Designing a minibinder against a bacterial thioesterase family protein

How does a small protein hold on to a greasy helix that has positive charges beside it? Hydrophobic side chains need closely fitting partners, while charged ones are costly to cover without replacing the water they lose. That was the problem posed by this site on a thioesterase family protein from an Alphaproteobacteria bacterium.

The target sequence: MSLLGRLLLNLIAAIWRPAVGMMERTSIPIRIWPHDLDLNLHANNGRILTISDVGRLDMAFRAGLMVKCIKRGWKPVVASTTVRYRKSLMPFRRYDLQSRVLTWDEKWVYFEHRFVRKGEVAVVIYVRGGFVGRNGVVPPAKINDLMGLNLEAPEHPEWLRQWQLAENGMREAI

The starting binder, 79 residues long: DEPLRLALLVLFKGDPEAAERAERIVLRFKRIIEEHGSDPDEAEDILEDFVARVMAGEESPEEVLDDFERAVEEFERRQ

However plausible they seem, all the structures and binding effects here were computed, and none was measured.

In the starting model, the binder's first three helices gathered around the target's N-terminal helix, covering its L8, L9, I12, I15 and W16. Acidic residues on binder helix 3 faced the target's arginines R17, R31 and R94. A script chose mutations in the binder, and each variant was built from and compared with the best design so far, which we call the reference.

Variant 1. The combination L4→V, K30→F and L47→M was predicted to be strongly deleterious. In the reference, binder L4 lay against target I12 and I15, binder K30 against target I15 and W16, and binder L47 among target L9, I12, A13 and W16. The variant could not be placed reliably on the target, so its contacts were unknown and no single mutation could be blamed.

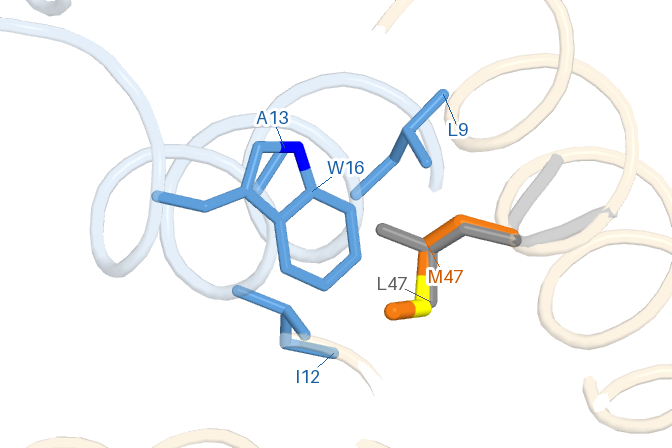
L47→M beside target L9, I12, A13 and W16, with the variant laid onto the earlier pose, the old side chain gray, the new one orange and target residues blue. In every panel, a dashed line is a polar contact in that particular model; some don't hold up in repeat predictions, and the text doesn't count them.

Variant 2. On its own, L11→W in helix 1 was computed to be highly unfavorable. Tryptophan still met target L8, and binder V51 gained contacts with target G5 and L8. However, binder L4 and L8 lost target I12, and binder V10 lost target L8. The bulky indole probably kept its neighbors on helix 1 from settling against the target.

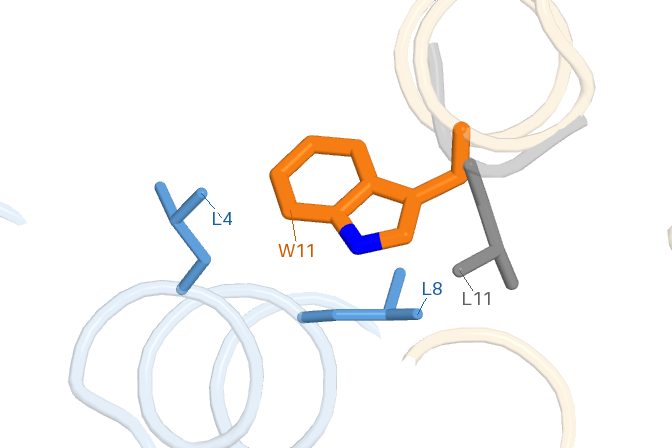
L11→W near target L4 and L8, with the old binder laid onto the new pose.

Variant 3. E44→H, in helix 3, was predicted to be beneficial. The glutamate had formed a hydrogen bond to target W16 and a salt bridge with target R17, while touching target P29. Histidine kept P29, hydrogen-bonded to R17 and reached target L9. A ring that is both polar and able to pack plausibly suited this border between grease and charge, even though binder E48 lost its salt bridge with target R31. This variant became the reference.

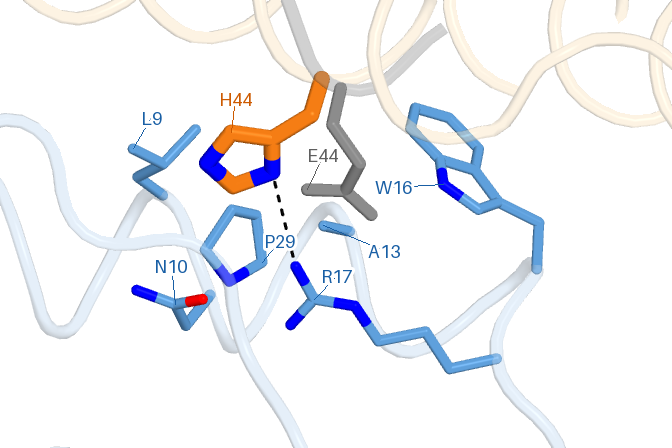
E44→H among target L9, A13, W16, R17 and P29.

Variant 4. Pairing L11→G with V51→T was predicted to be very harmful. Glycine gave up the contact with target L8, whereas the threonine on helix 3 kept target L9 and added target L8. Binder L8 and V10 also lost contacts, and binder H44 lost its hydrogen bond. Glycine may have left a gap and loosened helix 1, though its effect could not be separated from threonine's.

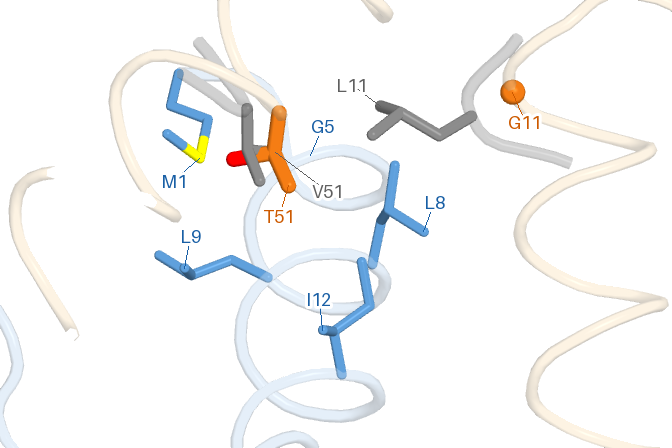
V51→T and L11→G with target M1, G5, L8, L9 and I12.

Variant 5. Together, D41→E and E48→L in helix 3 were computed to be strongly unfavorable. Binder E41 preserved the salt bridge with target R94. Leucine at 48 kept target L9 and W33 and added target M1, but could not make glutamate's hydrogen bond to W33. The bond from binder H44 to target R17 also disappeared. The extra packing apparently did not make up for the changes in polar chemistry.

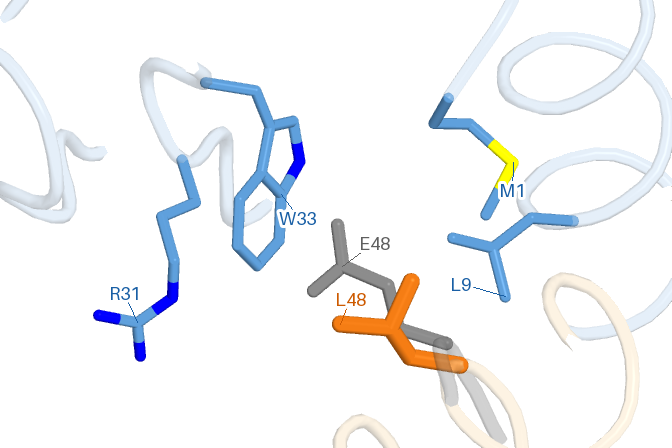
E48→L beside target M1, L9, R31 and W33.

Variant 6. Next came L11→I, D41→E and L47→F, a set predicted to be highly deleterious. Isoleucine retained target L8, but E41 this time left target R94 for target P29. Phenylalanine at 47 lost target A13, while binder K30 and M55 lost target W16 and L4, respectively. The ring may have fitted poorly in leucine's place, although the broken salt bridge could also have mattered.

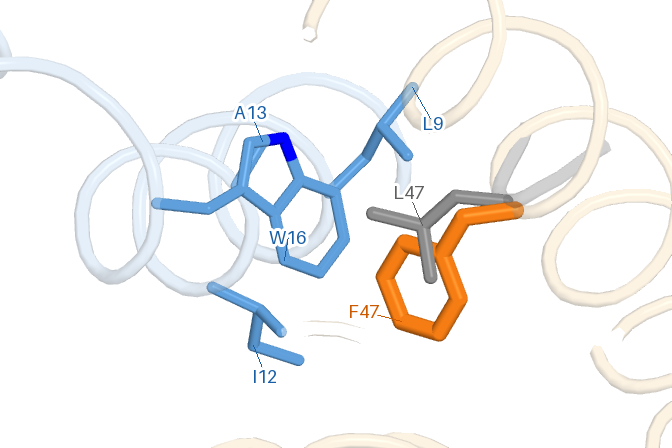
L47→F among target L9, I12, A13 and W16.

Variant 7. F29→L with D41→M was predicted to be helpful. On helix 2, leucine rested against target W16, as phenylalanine had. Methionine gave up the salt bridge with target R94 but still lay against that arginine, and it added target P29. Its flexible, nonpolar chain may have suited the proline ring and the arginine's hydrocarbon stem, though this comparison could not divide the credit. Both mutations entered the reference.

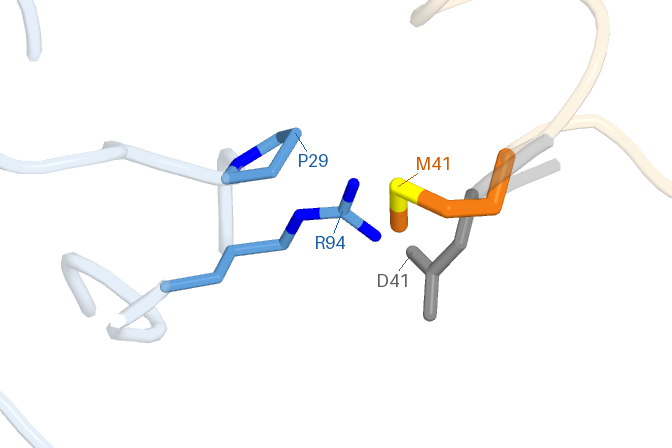
D41→M next to target P29 and R94.

Variant 8. The pair D45→V and M55→E, both on helix 3, was predicted to be neutral. Valine only grazed target R94, with which aspartate had formed a salt bridge, but binder E48 picked up a bridge to that arginine. Position 55 traded packing against target L4 and G5 for contacts with target M1 and S2, including hydrogen bonds to S2 and the backbone of S2 and G5. Gains and losses seemed to cancel, and the reference was kept.

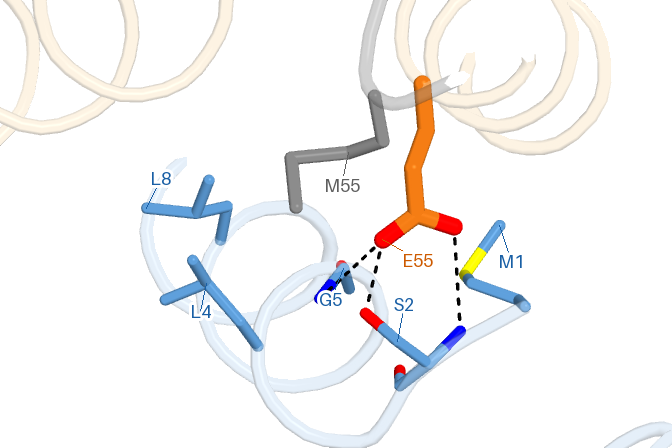
M55→E near target M1, S2, L4 and G5.

Variant 9. Combining L8→D, P40→L and M55→Y was computed to be very unfavorable. Binder L8 had covered target I12, whereas aspartate found no lasting partner. Position 40 stayed at the fringe, and tyrosine kept target L4 and G5 while hydrogen-bonding to target S2. Binder V26 also lost target I15. Putting a charge on the hydrophobic face of helix 1 was a likely cause, but it was not tested alone.

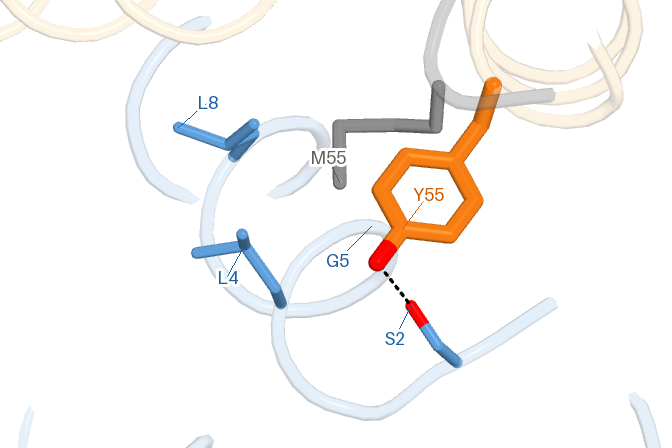
M55→Y near target S2, L4, G5 and L8.

Variant 10. A43→R, H44→V and L47→I, all on helix 3, were predicted to be severely harmful. Binder A43 and L47 had both touched target W16, and binder H44 had linked target L9, R17 and P29. No trustworthy complex emerged for comparison. An arginine near a positive patch, or two beta-branched residues within a helix, could have been responsible, but that was conjecture.

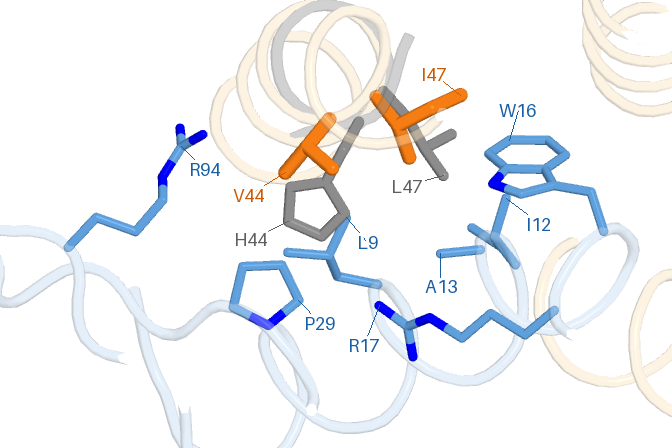
L47→I and H44→V with target L9, I12, W16, R17 and P29.

Variant 11. With I33→A and L47→F, the change was computed to be strongly unfavorable. Binder I33 and L47 had approached target W16 from helices 2 and 3. Shrinking one and enlarging the other might have spoiled the fit around that tryptophan, but the variant's placement was too uncertain to tell.

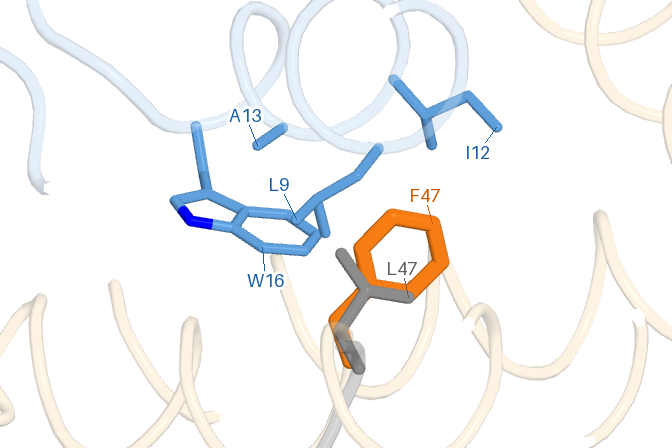
L47→F shown with target L9, I12, A13 and W16.

Variant 12. The set L29→R, I33→F and L47→A was predicted to be highly deleterious. Arginine and phenylalanine still touched target W16, while alanine kept target L9, I12 and A13 but fell short of the tryptophan. Binder V26 gained contact with W16 as binder K30 lost it, and binder L4 and L8 lost target I12. The packing seemed to have rearranged into a poorer fit.

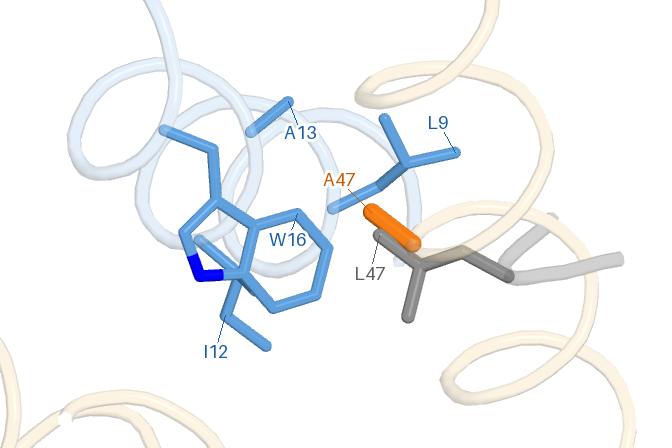
L47→A among target L9, I12, A13 and W16.

Variant 13. D1→S, P3→F and S38→A were together computed to be favorable. None of the original residues had held a steady contact. In the binder's loops, S1 now just brushed target I15 and A38 remained free, but F3 on helix 1 reached target L11, F61 and V67. Covering this additional hydrophobic patch was the likeliest explanation, although no variant isolated it. All three mutations were carried into the reference.

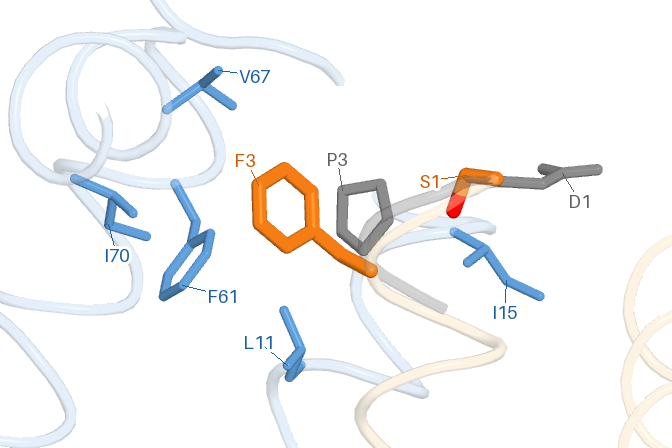
P3→F and D1→S with target L11, I15, F61, V67 and I70.

Variant 14. Introducing A7→R, P40→Q and E48→L was predicted to be very harmful. Arginine kept alanine's contacts with target L11 and I12 and hydrogen-bonded to the target L11 backbone. Glutamine settled against target W16, and leucine added target M1. Yet binder F3 lost target F61, and binder A43 lost target W16. The mutated residues may have gained their contacts at their neighbors' expense.

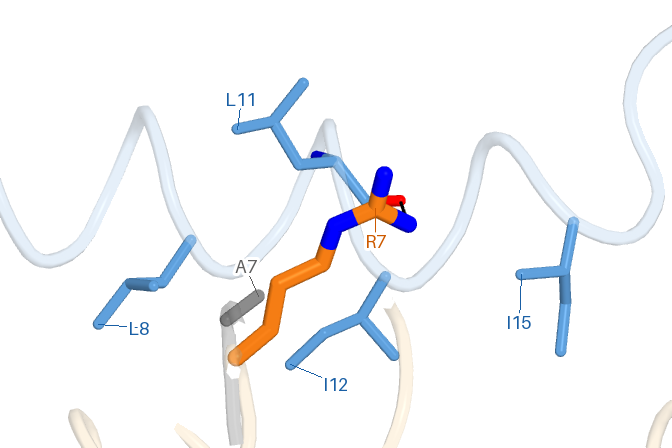
A7→R beside target L8, L11, I12 and I15.

Variant 15. The single reversion L29→F was predicted to be deleterious. Either side chain touched target W16, but with phenylalanine, binder A7 lost target I12. The smaller leucine perhaps let the helices seat more closely, which suggested that it had contributed to the gain in variant 7. It stayed in the reference.

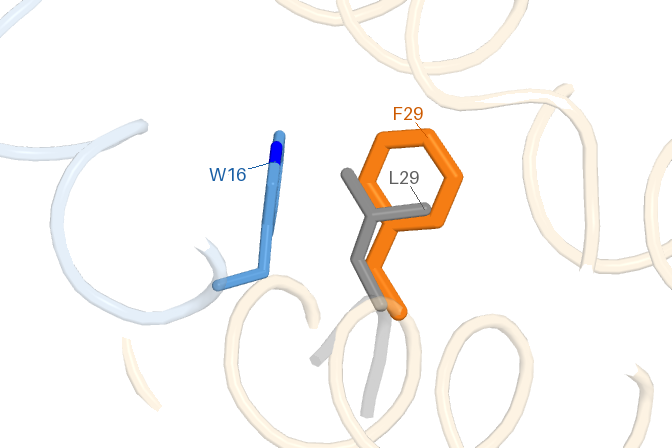
L29→F next to target W16.

Variant 16. S1→K plus E48→I was computed to be highly unfavorable. Lysine lost serine's glancing contact with target I15, isoleucine kept glutamate's contacts with target L9 and W33, and binder A7 lost target I12. These small differences did not explain so large an effect, although variants 5 and 14 had also fared badly with a hydrophobic residue at 48.

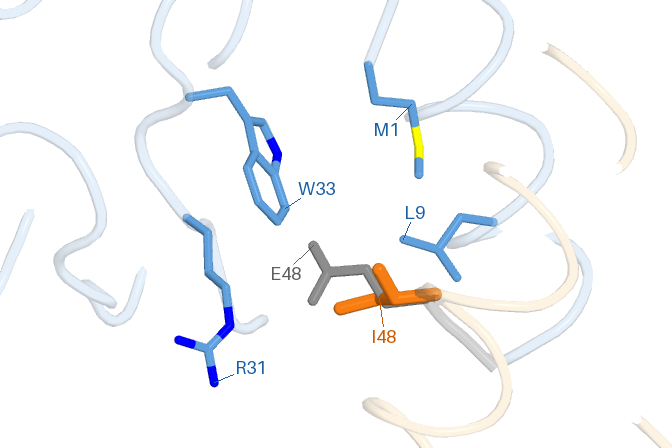
E48→I beside target M1, L9, R31 and W33.

Variant 17. P16→V and I25→S in helix 2, with R77→A in helix 4, were predicted to be harmless but no improvement. None of these positions steadily engaged the target before or after, which probably explained their tolerance. Binder F3 gained a contact with target I70, but the reference was unchanged.

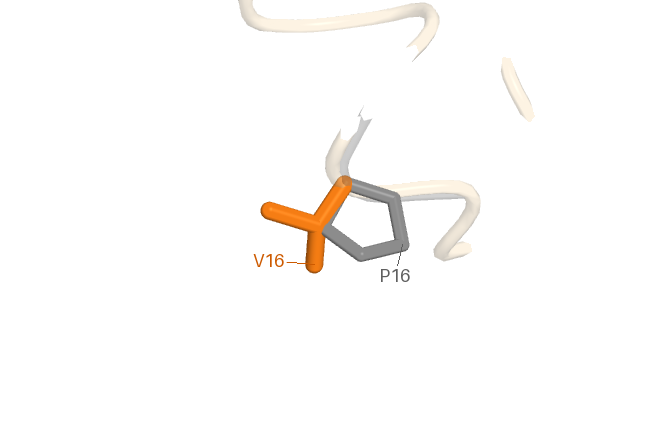
P16→V, with no target residue close enough to be drawn.

Variant 18. The combination L8→W, L11→F and H44→M was predicted to be strongly deleterious. The aromatic residues retained target I12 and L8, respectively, but binder A7 and V10 lost those same partners. Methionine kept target L9 and gained target A13, while giving up target P29 and the hydrogen bond to target R17. Crowding on helix 1 and the missing polar contact could both have contributed.

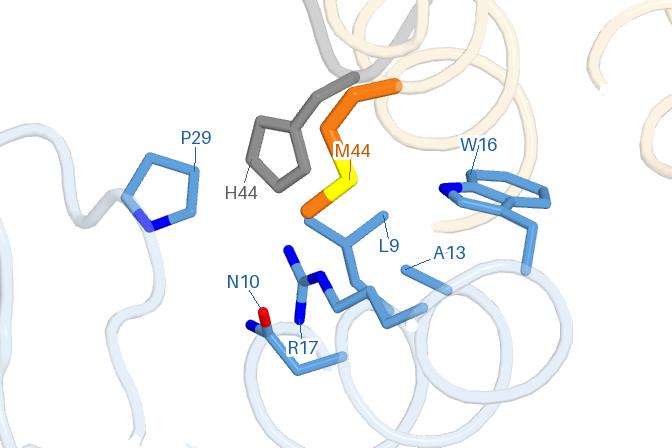
H44→M among target L9, A13, W16, R17 and P29.

The best design overall was variant 13, which carried D1→S, P3→F, F29→L, S38→A, D41→M and E44→H. It was computed to be far more favorable than the start, and its interface was modelled with confidence.

Its sequence: SEFLRLALLVLFKGDPEAAERAERIVLRLKRIIEEHGADPMEAHDILEDFVARVMAGEESPEEVLDDFERAVEEFERRQ

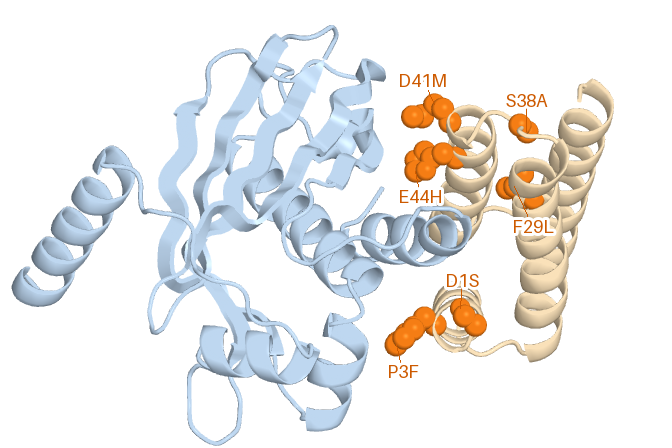
The whole final complex, with the target pale blue, the binder pale orange and the side chains that differ from the start as orange spheres.

So what did this target want from a binder? The predictions favored a close, largely aliphatic fit around its N-terminal helix. Binder L4, A7, L8, V10, L11 and V26 covered the stretch from target L8 to I15, while binder L29, K30, I33 and A43 surrounded target W16. Binder L47 sat at the center, with V51 and M55 continuing toward the target's N-terminus. Single mutations supported leucine over a larger aromatic residue at binder positions 11 and 29.

Around the edges, the favored binder had phenylalanine at 3 for the patch around target F61, methionine at 41 against target P29 and R94, and histidine at 44, where it could both pack and hydrogen-bond. It also kept glutamate at 48, whereas positions 45 and 55 tolerated a joint change.

The predictions argued against enlarging binder L11. They also disfavored removing that side chain, replacing binder L47, charging positions 7 or 8, and making position 48 hydrophobic, although those changes were only ever seen alongside others. Above all, they favored side chains that extended the interface while leaving the packing of their neighbors intact.